# Nanobody design against a Marinobacter STAS domain

The target is a STAS domain-containing protein from Marinobacter, and the sequence here may be just one domain of it. The site combines a helical face with a neighboring strand and loop.

Target sequence: MDGYGQGTGSGQEGGSVVTGQAQAQAVNAAGDSLPTFQLAPELLDRDVLALRKLGEGFLAEQGGSACRMDLAGIDRASSVLVSLMLCWKRQAEKQGAALEFTGVSDRLVDLARMGSVADYLGLVG

Starting nanobody: QVQLQESGGGTVQPGGSLKLSCSAAPESFSSFKYVGWFRQAPGQEREFVAGIFVSVGFTYYADSVKGRFTISRDNAMNAVYLQMNSVKAEDTAVYYCAASRLWKYSTTESGFDYWGQGTQVTVSS

At the start, the binder's CDR2 lies against target K53, L54, G57 and E61, while CDR3 reaches from that helix across to target F37, Q38, A40, E42 and L43. Binder K33, in CDR1, forms a salt bridge with target E61. All structures and binding outcomes here are computed, not measured.

Each step swaps residues in the nanobody and is compared with the parent, the best design so far.

## The CDR3 edge and the CDR2 helix contacts

Step 1 makes R101F and Y105Q. Binder R101 has no stable contact, while Y105 rests against target A40, E42 and L43. The variant is predicted to bind far more weakly. In a shifted pose, F101 meets target Q23 and Q105 only grazes target A40. Losing the broad tyrosine ring is a plausible cause, though the swaps are not separated.

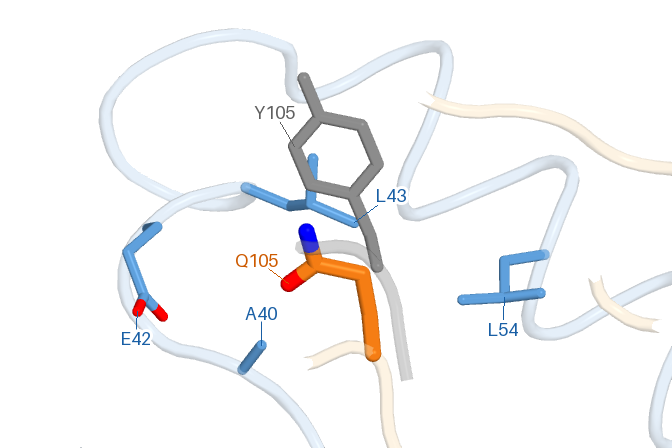
Y105Q, with the old side chain gray, the new one orange and target A40, E42, L43 and L54 blue. Only one of the repeated predictions is pictured each time, with dashes for its possible hydrogen bonds; some don't hold up in repeat predictions, and the text doesn't count them.

Step 2, F53M, changes a CDR2 ring that sits against target L54. It comes out far behind in the prediction. M53 still reaches that leucine, but the pose moves: binder F58 gains target A50, and binder W103 loses target L54. A rigid ring may organize this hydrophobic cluster better than a flexible chain.

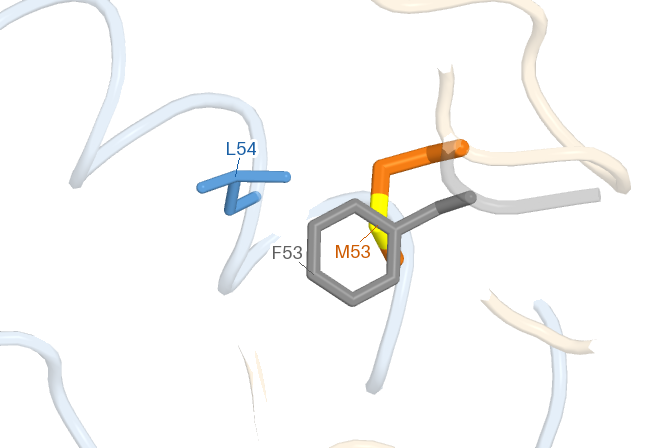
F53M beside target L54.

Step 3 is V56D, at a valine lying against target G57. Predicted binding is far worse, and the binder can no longer be placed reliably. The likely trouble is a charge pressed against the helix close to target E61, which is also negative.

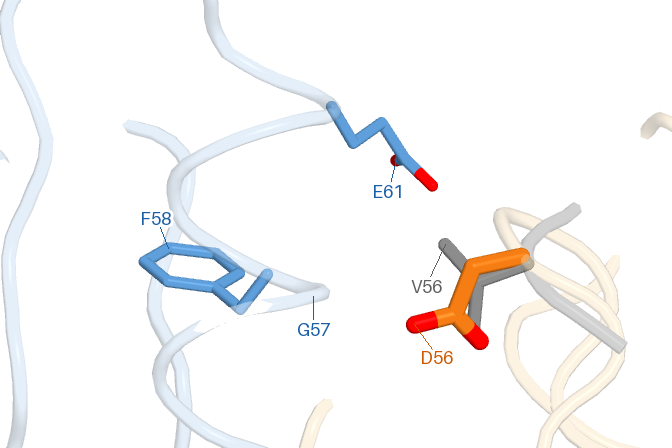
V56D laid onto the parent's pose, with target G57, F58 and E61.

## The central patch and its flanks

Step 4 pairs W103A with D113S. Binder W103 contacts target F37, L54, F58 and E61, and hydrogen-bonds to E61 and, backbone to backbone, to target Q38. Binder D113 has no lasting contact. The pair falls far behind in the prediction, with no dependable pose. Alanine probably leaves the hydrophobic patch uncovered, although D113S could contribute.

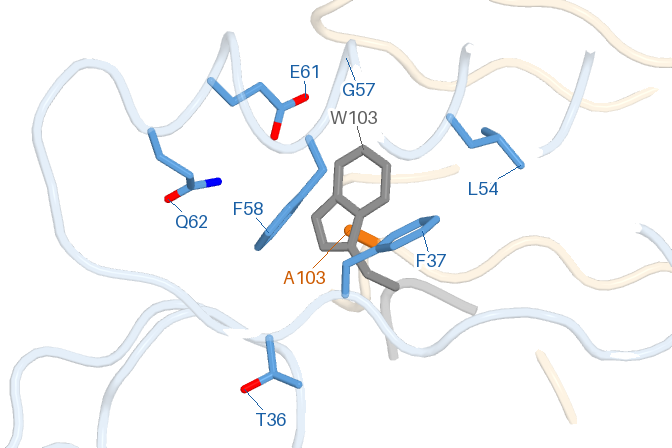
W103A among target F37, L54, F58 and E61.

Step 5 tries W103M at the same tryptophan, along with F58Y at the binder ring lying over target K53 and L54. This design is predicted to bind far worse. Its placement is too uncertain to read contacts from. Methionine may be a poor substitute for a flat ring, the added hydroxyl may be unwelcome, or both.

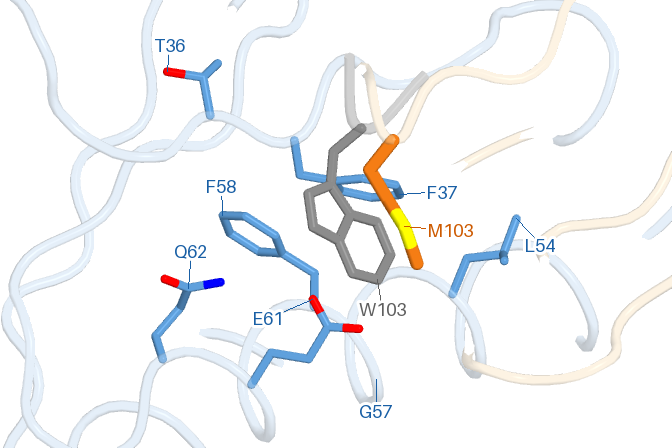
W103M with target F37, L54, F58 and E61.

Step 6 combines F53L, R101K and Y105H. In the parent, F53 touches target L54, R101 has no regular partner, and Y105 covers target A40, E42 and L43. The prediction puts the variant far behind and settles on no clear pose. Shrinking two contact residues at once may remove too much nonpolar surface.

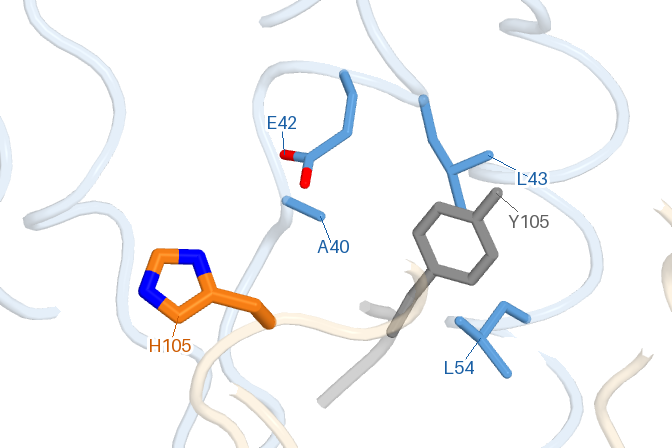
Y105H overlaid on the parent's pose, near target A40, E42, L43 and L54.

Step 7 makes S55M, L102I and K104T. Binder S55 hydrogen-bonds to target E61, L102 brushes target Q38, and K104 lies against that same glutamine. Much weaker binding is predicted. The nanobody adopts a different pose, in which M55 touches target E61 without the hydrogen bond, and I102 and T104 only skim target Q38. The lost hydroxyl and the shorter reach at position 104 are both suspects.

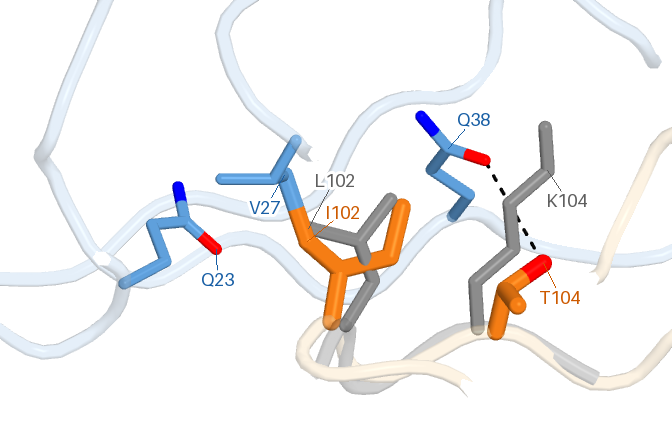
L102I and K104T with target Q23, V27 and Q38, the parent laid onto the new pose.

## Along the CDR3 loop

Step 8 is R101W alone, at the arginine with no stable target contact. The variant is predicted to bind more tightly and becomes the parent. The pose shifts and W101 lies against target Q23, so the large ring probably adds useful surface at the rim. Phenylalanine reaches the same residue in step 1, which suggests that Y105Q is the costlier swap there.

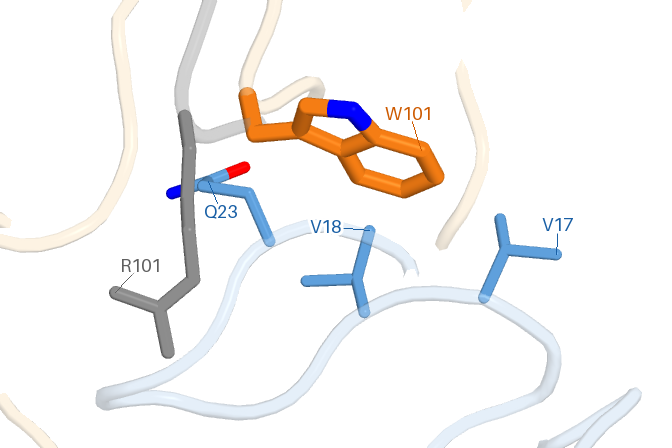
R101W near target V17, V18 and Q23.

Step 9 makes Y105F and T107S. In this parent, Y105 contacts target A40, E42 and L43 and hydrogen-bonds to target R46, while T107 just reaches target E42. The pair comes out ahead in the prediction, and both swaps are carried forward. In a different pose, F105 rests on target E42 and L43, and S107 hydrogen-bonds to that glutamate. The tyrosine hydroxyl appears dispensable here and the new bond may help, but neither swap can be credited alone.

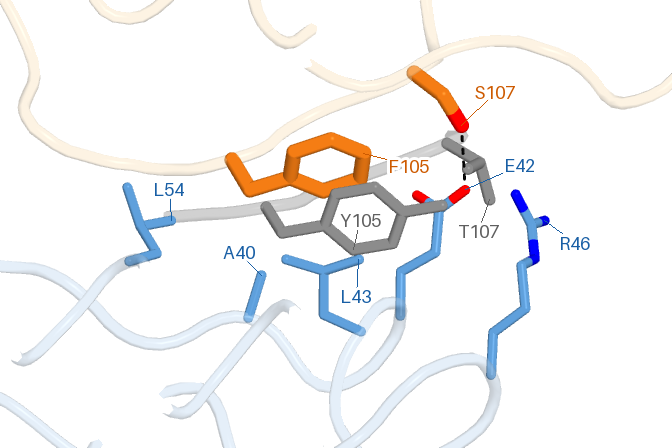
Y105F and T107S with target A40, E42, L43, R46 and L54.

Step 10, L102V, shortens a leucine that only grazes target Q38. Predicted binding is essentially unchanged, so the parent stays. V102 makes fuller contact with the glutamine in a shifted pose, but that contact seems to be worth little by itself.

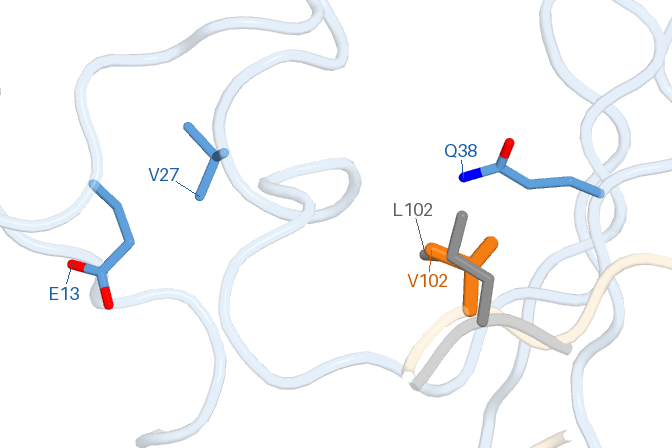
L102V near target E13, V27 and Q38.

Step 11 brings together F53E, F105S and S110G. Binder F53 sits against target L54, F105 against target E42 and L43, and S110 has no consistent contact. The result is far behind in the prediction and lacks a trustworthy pose. Charged or small polar groups are probably poor replacements for two rings that cover leucines.

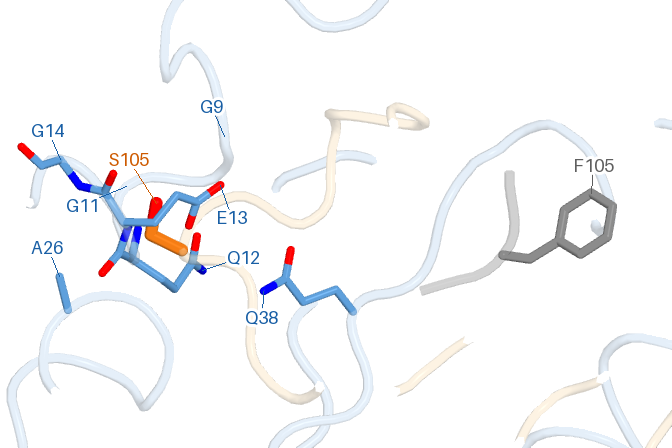
F105S laid onto the parent's pose, with target residues including Q12, E13, A26 and Q38.

## The aromatic contacts around target L43 and L54

Step 12 is W103V. The parent's tryptophan contacts target F37, L54 and F58 and keeps its hydrogen bonds to target Q38 and E61. The variant is predicted to bind far more weakly, and no reliable pose emerges. This single swap isolates position 103: valine is hydrophobic, but presumably too short to span the patch.

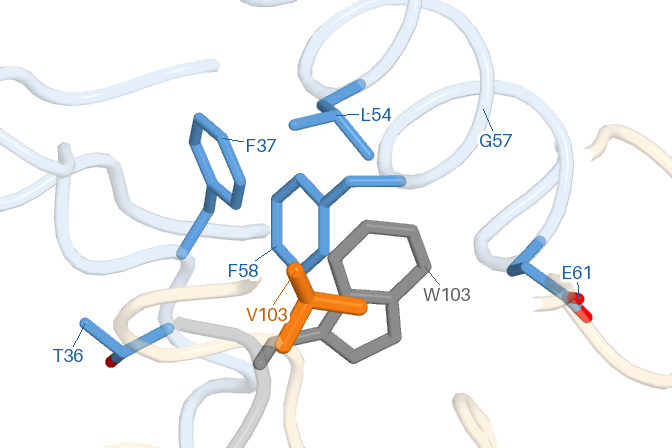
W103V among target F37, L54, F58 and E61.

Step 13, F105I, replaces the ring lying on target E42 and L43. The design is predicted to bind much worse. I105 touches target A40, L43 and L54, and as the pose shifts, target E61 regains its salt bridge with binder K33 and its packing with binder W103. However, binder F58 loses target K53, and binder Y60 loses target D47 and A50. The ring may hold the nanobody at an angle that lets CDR2 lie along the helix.

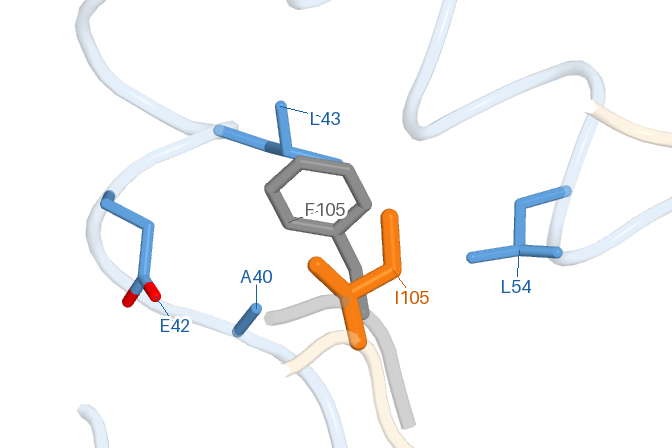
F105I with target A40, E42, L43 and L54.

Step 14 makes V54L, L102V and W103F. Binder V54 has no persistent contact, L102 skims target Q38, and W103 covers target F37, L54 and F58 while hydrogen-bonding to target Q38 and E61. The variant is predicted to bind better, and all three swaps pass into the parent. F103 keeps the hydrophobic contacts and the backbone bond, but not the bond to target E61. Binder V102 settles against target Q38, binder V56 gains target E61, and binder L54 still has no stable partner. A smaller aromatic ring seems sufficient at 103. The source of the gain is unresolved, although L102V alone makes no clear difference in step 10.

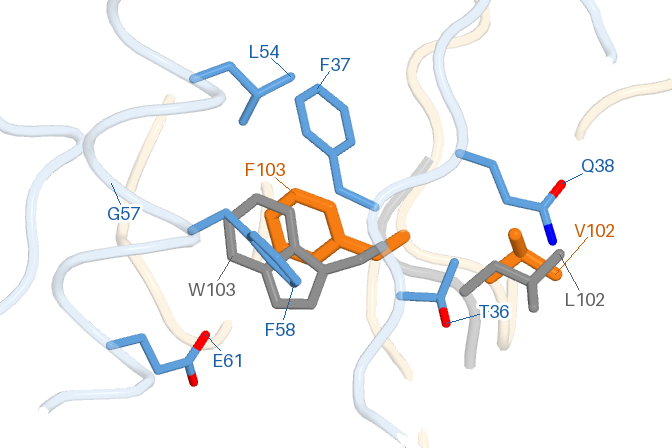
W103F and L102V with target F37, Q38, L54, F58 and E61.

Step 15 pairs F58V with K104T. Binder F58 spans target A50, K53 and L54, and K104 lies along target Q38 and A40. The pair comes out far behind in the prediction. In a shifted pose, V58 loses target A50, while T104 loses target A40 but hydrogen-bonds to the backbone of target Q38. Binder V56 also leaves target E61, and binder Y60 leaves target D47 and A50. The lost packing probably outweighs the new bond, though either swap could be responsible.

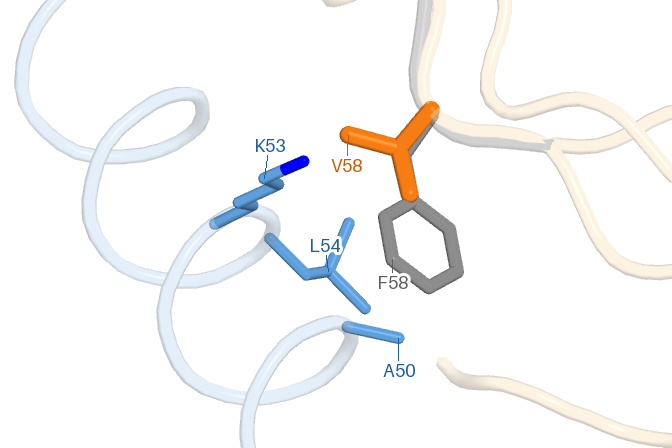
Binder F58V with target A50, K53 and L54, the parent laid onto the new pose.

## The whole interface

The best design comes from step 14 and carries V54L, R101W, L102V, W103F, Y105F and T107S. It is predicted to bind far more tightly than the start, with a confidently modelled interface.

Final nanobody: QVQLQESGGGTVQPGGSLKLSCSAAPESFSSFKYVGWFRQAPGQEREFVAGIFLSVGFTYYADSVKGRFTISRDNAMNAVYLQMNSVKAEDTAVYYCAASWVFKFSSTESGFDYWGQGTQVTVSS

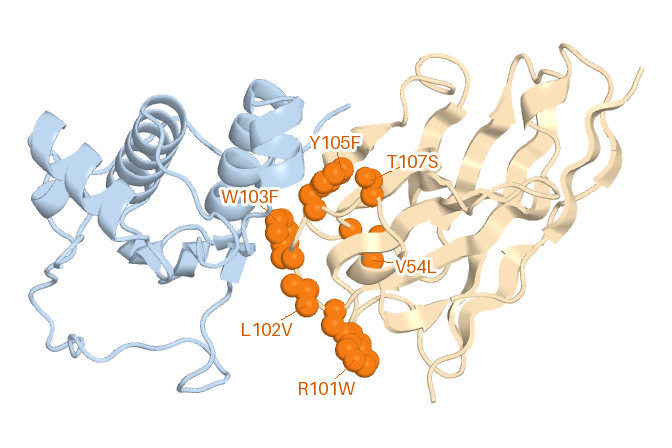
The final complex, with the target pale blue, the binder pale orange and side chains that differ from the start as orange spheres.

The predictions favor aromatic rings over this target's hydrophobic surface. Binder position 103 suits phenylalanine or tryptophan against target F37, L54 and F58, with its backbone bonded to target Q38. Position 105 suits phenylalanine or tyrosine over target E42 and L43. In CDR2, binder F53, F58 and Y60 together cover target L43, D47, A50, K53 and L54, though Y60 itself is never varied.

Around that core, the favored design places small hydroxyl groups by the acids: binder S55 at target E61 and S107 at target E42. It keeps a compact, nonpolar V56 against target G57 and a long K104 along target Q38 and A40. Tryptophan is favored over arginine at 101, although its contact with target Q23 is not a stable part of the final interface.

The predictions disfavor aspartate at 56 and non-aromatic replacements at 53, 103 and 105, even hydrophobic ones. Changes at binder 55, 58 and 104 also warrant caution, though they fall behind only in combination with other swaps.